# A minibinder against urease accessory protein UreE

The target is UreE from Sporosarcina, a protein that helps deliver nickel to urease.

Target sequence: MIIEKVVTNIDQLSQEELKKRHKEKVYLESDHLVKRIFRITTDHGREIGIRLKEPKDLLAGDVLYMDEGNMIIIDVLSDDLIIIQPRSIYEMGKIAHQLGNRHLPAQFEGDEMLVQYDYLVEDLLKELKIPYLREERKVKQAFRHIGHSHDE

The starting design is an 82-residue minibinder: QLTLEEIRNIERLSHDQMVELVELIRRYFDIDSGFDPSSVRISADSNGEPALRFTDDDGYEYVYSARVLRRQAPAILRAQRQ

Predicted complex (target, then binder):
Amino acid sequence: MIIEKVVTNIDQLSQEELKKRHKEKVYLESDHLVKRIFRITTDHGREIGIRLKEPKDLLAGDVLYMDEGNMIIIDVLSDDLIIIQPRSIYEMGKIAHQLGNRHLPAQFEGDEMLVQYDYLVEDLLKELKIPYLREERKVKQAFRHIGHSHDE
Amino acid sequence: QLTLEEIRNIERLSHDQMVELVELIRRYFDIDSGFDPSSVRISADSNGEPALRFTDDDGYEYVYSARVLRRQAPAILRAQRQ
Repeated sequence: MIIEKVVTNIDQLSQEELKKRHKEKVYLESDHLVKRIFRITTDHGREIGIRLKEPKDLLAGDVLYMDEGNMIIIDVLSDDLIIIQPRSIYEMGKIAHQLGNRHLPAQFEGDEMLVQYDYLVEDLLKELKIPYLREERKVKQAFRHIGHSHDE
Repeated sequence: QLTLEEIRNIERLSHDQMVELVELIRRYFDIDSGFDPSSVRISADSNGEPALRFTDDDGYEYVYSARVLRRQAPAILRAQRQ
């Protein structure tokens, strides 16, 4: 089976549409969401080929195949993250500037800044006395380096 | 209760531990169907890597490689506490 496009995302499906279909999953590392041509084995032991024509990243919940009773869905594996919890806009600005100067990719969810675990980042947060947690979490999209995001 | 090292070394599990791990996998990966405990086994995948296999109540066979389980072991353990 060769997949050439993403059909939809589970975020665009009703609960009825989701519940009526069996879910076969493709587990991807978050940094593999940027791949467009690769082979992978599903959680049912089925090998599929992915050869996407569109120039966009895969996302968590992307539907690769769907029929009346079945779907193949991307599920992103958890990352070991630092969840940075600044207490103010000042603290958020301070840490975001520091990490931006180091070209570290980040994501933002509400008042939290998410980065992949790095002991140097942890040491910096301790030095700056900015609250954080270390937690495994599934991200929606790949972490990208700042230089690459400038081209978008 | 399974430990981080036990999840990272599925080849060493007893059958009862394998069944317990399937229960954690189903919780962590949000698998709604039940499963047949007698279907739970370890065998090599297409890459020769050990894999945990089970069949759900609807007849679907699931395959979880040791590589995936080692990578996700901390998150799977968190599901055990809930």

The site combines strand residues of the target, including H22, K25, Y27, L77 and E136, with loop residues such as E29, D43, H44 and S78. The binder meets it with its second helix, third strand and third helix. Nothing here is measured: structures and outcomes alike are computed predictions. Each design is compared with the baseline, the best design so far.

## The strand and third helix

Q: In the starting binder, Y28 hydrogen-bonds to target S78 and rests on K138, while D56 grazes target H22. Y60 lies against target H22 and H44 and hydrogen-bonds to N70, and Y62 covers target D43 and H44. What does Y28E/D56Y/Y60L/Y62R do?

A: The modelled interface deteriorates sharply, and the binder finds no reliable placement. Removing the tyrosines probably costs both surface contact and hydrogen bonds, but no one mutation can be blamed.

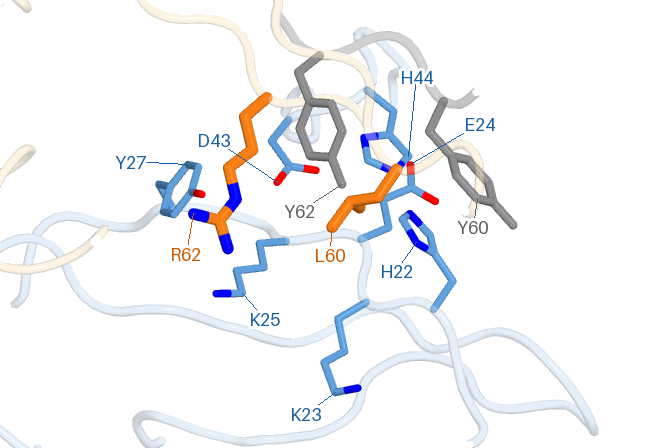
Y60L and Y62R, overlaid on the baseline pose near target H22, D43 and H44, with old side chains gray, new ones orange and target residues blue. In every panel, a dashed line is a polar contact in that particular model; only those that persist from model to model count as bonds in the text.

Q: What about Y62Q alone, replacing the binder ring that covers target D43 and H44?

A: This one mutation makes the modelled interface deteriorate severely, leaving the pose uncertain. Glutamine can hydrogen-bond, but it probably cannot replace tyrosine's broad, flat surface against the target loop.

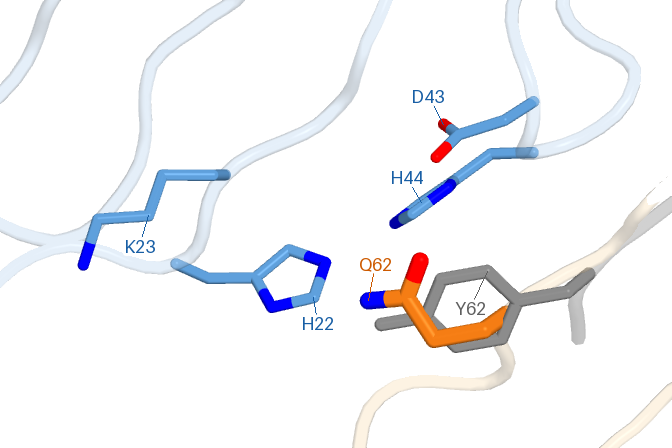
Y62Q beside target H22, D43 and H44.

Q: Binder P74, in the third helix, only brushes target E136. What follows from P74R?

A: The modelled interface improves, and P74R enters the baseline. The arginine also only brushes E136, so direct contact does not explain the gain. Removing a proline may steady the helix, and a positive charge may suit the acidic surroundings.

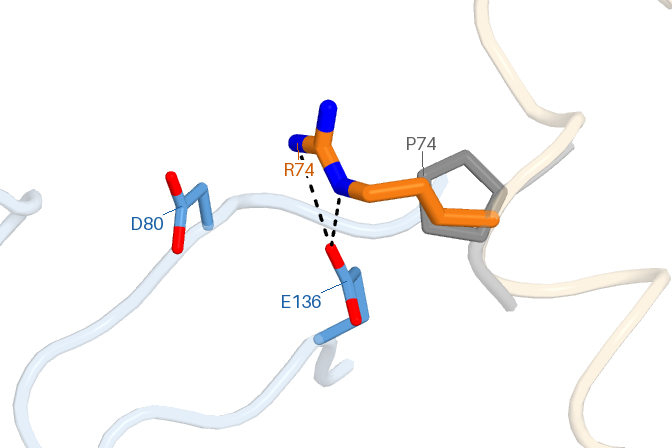
P74R near target D80 and E136.

Q: Binder V63 makes a backbone-to-backbone hydrogen bond with target D43 and sits against G45. How does V63P fare?

A: We see the modelled interface deteriorate greatly. Proline rests on target H44 and G45, but the bond to D43 is gone, as is binder Y60's bond to target N70. Proline has no amide hydrogen and restricts the backbone, which probably prevents the pairing.

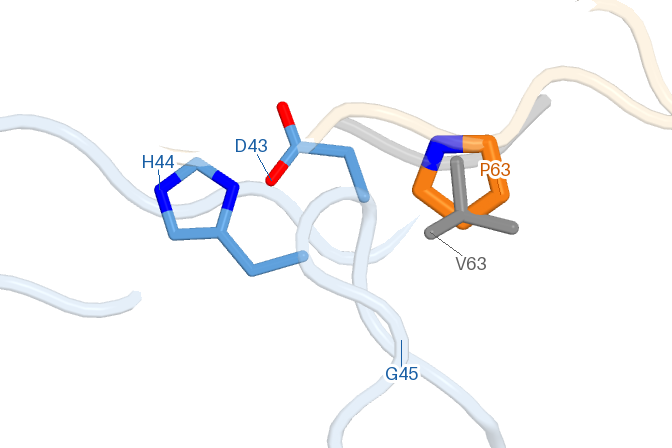
V63P against target D43, H44 and G45.

Q: Binder A75, in the third helix, leans on target E136. What happens with A75P?

A: The modelled interface holds steady, and the baseline stays. Proline touches target S78 as well as E136. This contact seems to need only a compact side chain, and any gain from the added contact may be offset by helix strain.

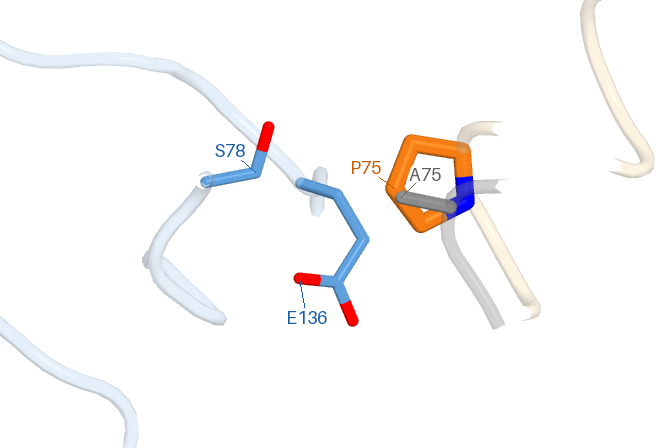
A75P beside target S78 and E136.

## The histidine patch and the surface around target Y27

Q: Binder Y60 now rests on target H22 and bonds to N70, while Y62 still covers target D43 and H44. What comes of Y60G/Y62H?

A: With both replaced, the modelled interface deteriorates drastically, and no dependable pose emerges. Glycine offers no side chain, and histidine's smaller, more polar ring may cover the loop poorly. Either could be responsible.

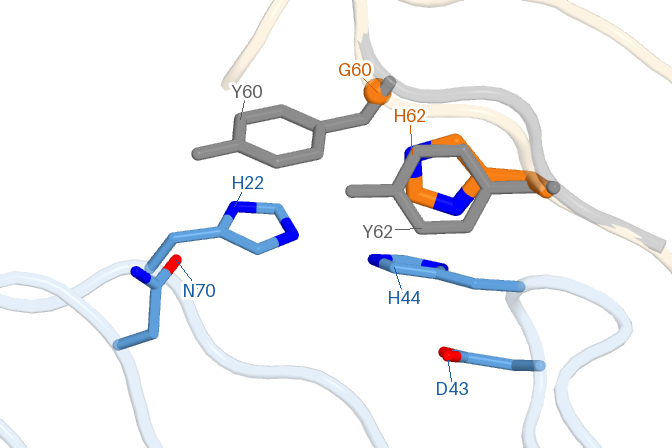
Y60G and Y62H, overlaid on the baseline pose near target H22, D43, H44 and N70.

Q: Y60E/E61D replaces the binder tyrosine that meets target H22 and N70, and a glutamate that skims target D43 and H44. What is the result?

A: The modelled interface deteriorates. Binder E60 still lies on H22 but makes no bond to N70, D61 remains peripheral, and V63 loses touch with target G45. The missing ring is a plausible cause, though it is not tested alone.

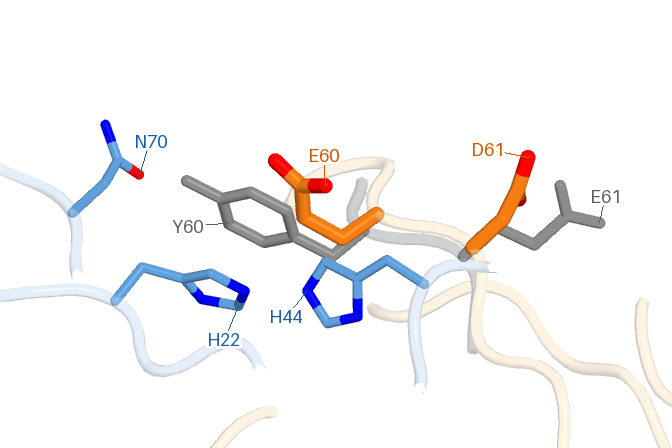
Y60E and E61D near target H22, H44 and N70.

Q: Binder F29 lies against target Y27 and L77, with its backbone bonded to K25. E61 skims target D43 and H44. Where does F29V/E61Q lead?

A: It leads to a steep deterioration of the modelled interface, with no trustworthy pose. Valine may be too short to span Y27 and L77. That seems likelier than an effect of the peripheral E61Q, but the two are not separated.

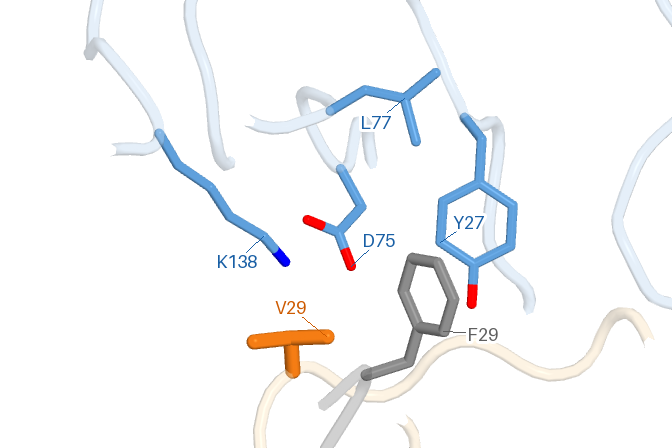
F29V near target Y27, D75, L77 and K138.

Q: Binder D30 grazes target K25, and Y62 covers target D43 and H44. Y64 rests on and hydrogen-bonds to target Y27, and R71 lies along target E29 in a salt bridge. What does D30V/Y62N/Y64L/R71D do?

A: The modelled interface deteriorates badly. Binder V30 has no lasting contact, N62 and L64 hardly reach their partners, and V63 leaves target G45. Binder D71 puts a negative charge beside target E29. Lost ring contacts and repulsion may both contribute.

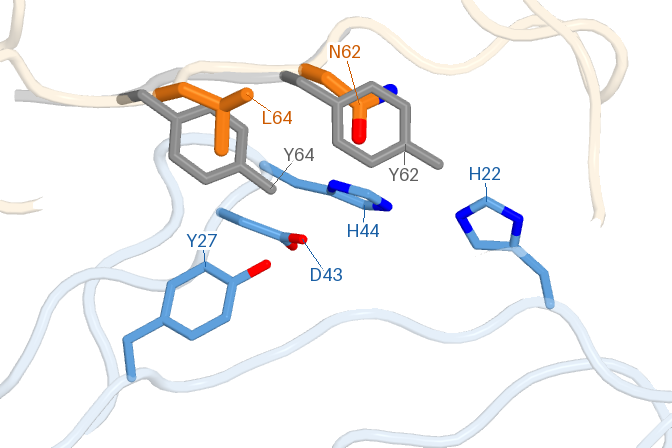
Y62N and Y64L near target H22, Y27, D43 and H44.

Q: And E61R/Y64F, which changes the binder glutamate skimming target D43 and H44 and the tyrosine bonded to target Y27?

A: The modelled interface is essentially unchanged, so neither mutation is kept. Binder R61 stays peripheral, and F64 rests on Y27 without the hydrogen bond. The ring appears to matter more than its hydroxyl.

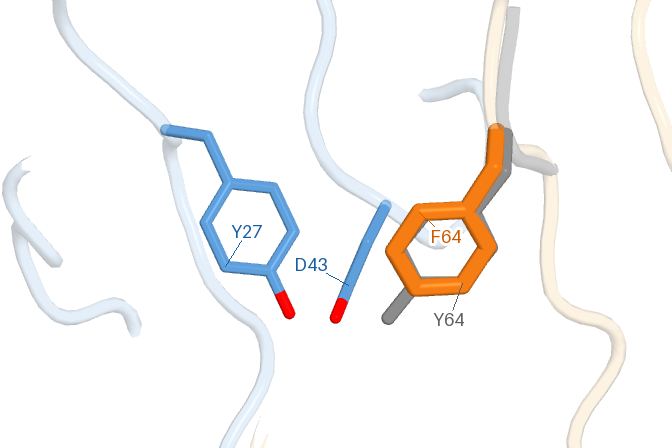
Y64F beside target Y27 and D43.

Q: Binder Y60 meets target H22 and N70, V68 grazes target L77, and R71 pairs with target E29. Q72 lies on target L77 and S78 and bonds to the S78 backbone. How does Y60E/V68Y/R71H/Q72E fare?

A: The deterioration of the modelled interface is large, and the binder has no convincing position. The design removes a positive charge and adds acids against a site rich in carboxylates, while tyrosine may crowd position 68. These effects cannot be told apart.

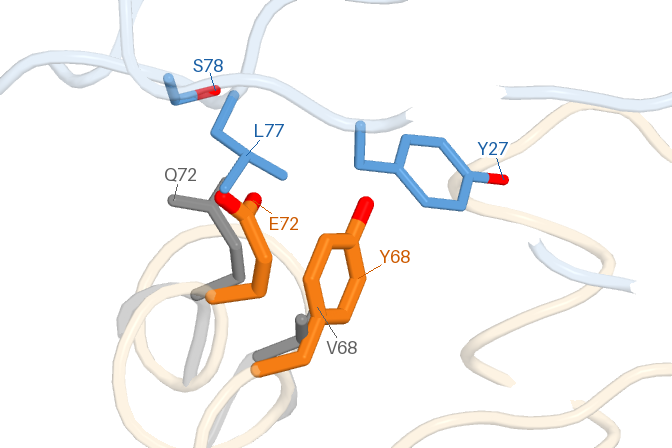
Q72E and V68Y, overlaid on the baseline pose near target Y27, L77 and S78.

Q: Binder Y28 meets target S78 and K138, and T55 makes no lasting target contact. Y64 rests on and bonds to target Y27, and A75 leans on target E136. What about Y28E/T55I/Y64F/A75V?

A: Here the modelled interface improves, and all four mutations join P74R in the baseline. Binder E28 and I55 make no lasting target contact, F64 stays on Y27, and V75 stays on E136. Binder E61 gains a backbone hydrogen bond to target H44, while Y60 loses its bond to N70. The contacts single out no cause, but Y28 is evidently dispensable in this combination.

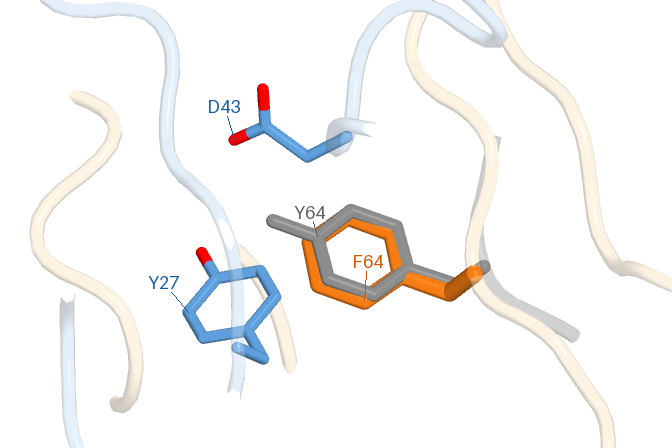
Y64F next to target Y27 and D43.

## The strand and adjoining loop

Q: In this baseline, binder V63 still bonds backbone to backbone with target D43 and touches G45. What does V63P do here?

A: Once more the modelled interface deteriorates sharply. Proline touches target H44 and G45, but the D43 bond disappears, along with binder E61's backbone bond to H44. The same result in two backgrounds strengthens the inference that backbone pairing anchors this strand.

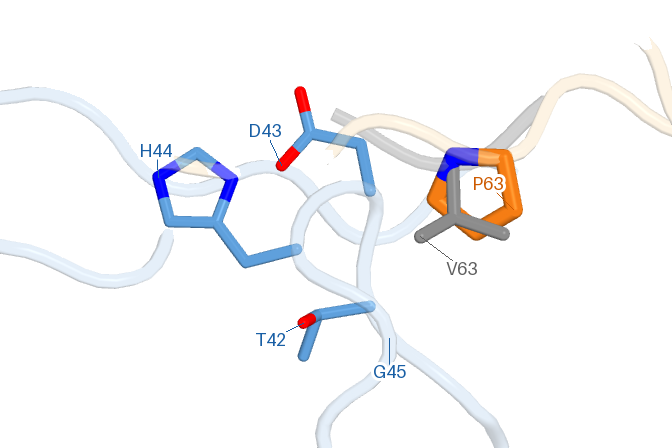
V63P with target T42, D43, H44 and G45.

Q: Binder S46, in a loop, just reaches target T41. What comes of S46I?

A: The modelled interface shows no real change, and the mutation is dropped. Isoleucine brushes target T41, G45 and E47, while binder Y60 and E61 lose their packing and backbone bond, respectively, with target H44. Glancing contacts at the rim seem to add little.

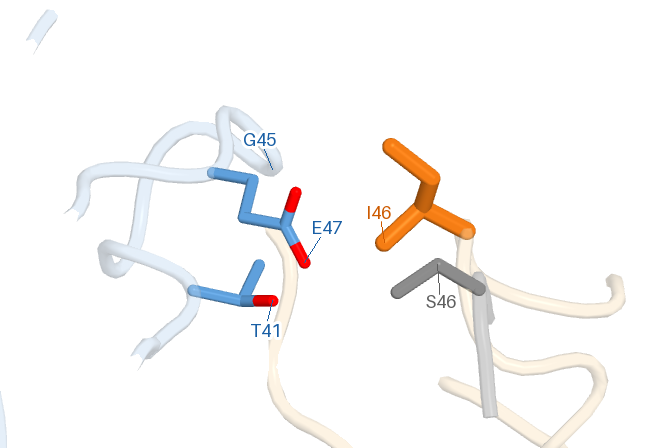
S46I near target T41, G45 and E47.

## The strand and the helix faces

Q: Binder Y60 now lies on target H22 and H44. R74 rests on target E136 and forms salt bridges with it and D80, though it sits near the positive R134. How does Y60S/R74K fare?

A: This pair makes the modelled interface deteriorate. Binder S60 hydrogen-bonds to H22 but gives up the ring's packing, K74 scarcely reaches E136, and E61 loses its backbone bond to target H44. Both new side chains are smaller, and either loss of reach could matter.

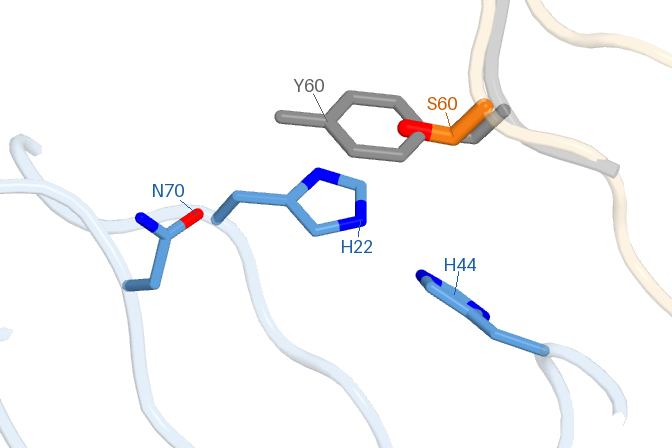
Y60S near target H22, H44 and N70.

Q: Binder F29 rests on target Y27 with a backbone bond to K25, and E61's backbone bonds to target H44. V68 grazes target L77, and Q72 lies on L77 and S78, bonding to the S78 backbone. What follows from F29E/E61R/V68F/Q72N?

A: The modelled interface deteriorates despite many new contacts. The glutamate at binder position 29 keeps the backbone bond, forms salt bridges with target K25 and K138, and touches and bonds to Y27, but sits near the acidic target D75. Binder F68 reaches target Y27, N72 keeps only the S78 bond, and R61 loses the H44 bond.

Elsewhere, binder Y60 regains target N70, F64 meets target D43 and R71 meets target L77, while Y60 leaves H44 and V63 leaves G45. The new polar contacts may not repay the repulsion and lost packing, though no mutation is isolated.

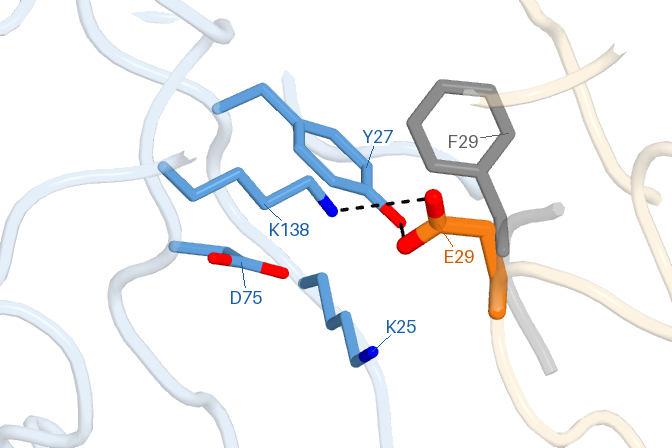
F29E among target K25, Y27, D75 and K138.

Q: Binder D32, in a loop, has no lasting target contact, and V68 grazes target L77. What does D32E/V68I do?

A: The modelled interface improves, and both mutations are kept. Binder E32 still has no lasting contact and I68 still only grazes L77, but R71 gains a salt bridge with target D79. A small shift of the helix might be involved; the mutated residues' own contacts do not explain the gain.

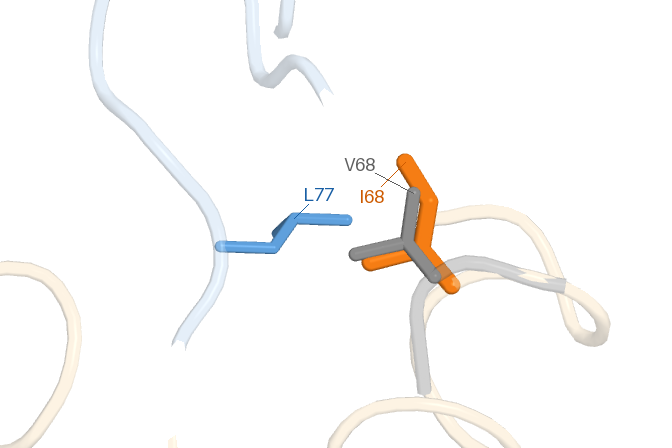
V68I beside target L77.

## What this target wants

The best design carries Y28E/D32E/T55I/Y64F/V68I/P74R/A75V. Its modelled interface is greatly improved over the start and is predicted with confidence.

Final sequence: QLTLEEIRNIERLSHDQMVELVELIRREFDIESGFDPSSVRISADSNGEPALRFIDDDGYEYVFSARILRRQARVILRAQRQ

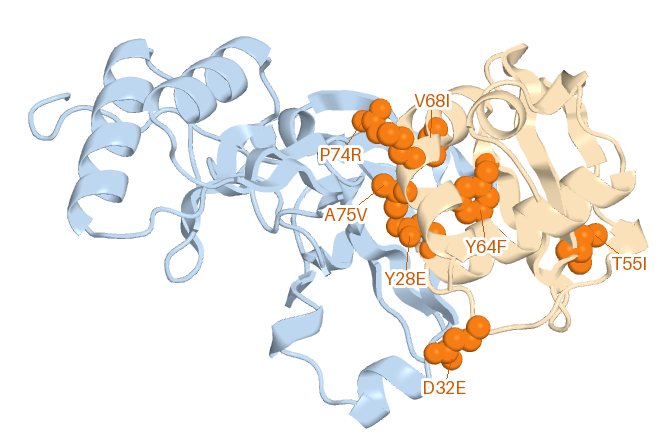
The whole final complex, with the target pale blue, the binder pale orange and side chains that differ from the start as orange spheres.

The predictions favor a binder strand with V63 pairing backbone to backbone with target D43, flanked by large rings: Y62 over target D43 and H44, and Y60 over target H22 and H44. The evidence is most direct for positions 62 and 63, which are mutated alone. Target Y27 appears to suit aromatic partners, F29 and either tyrosine or phenylalanine at binder position 64.

On the third helix, the predictions favor arginines facing the target's acids. In the final model, binder R67 pairs with target E29, R71 with E29 and D79, and R74 with E136, while R78 bonds to the E136 backbone. Binder Q72 meets target L77 and S78, and compact nonpolar side chains suit positions 68 and 75.

The predictions argue against proline at binder position 63, smaller or charged replacements at 29, 60 and 62, and, less directly, acids at 71 and 72. The modelled gains all come with those central residues intact and the changes made around them.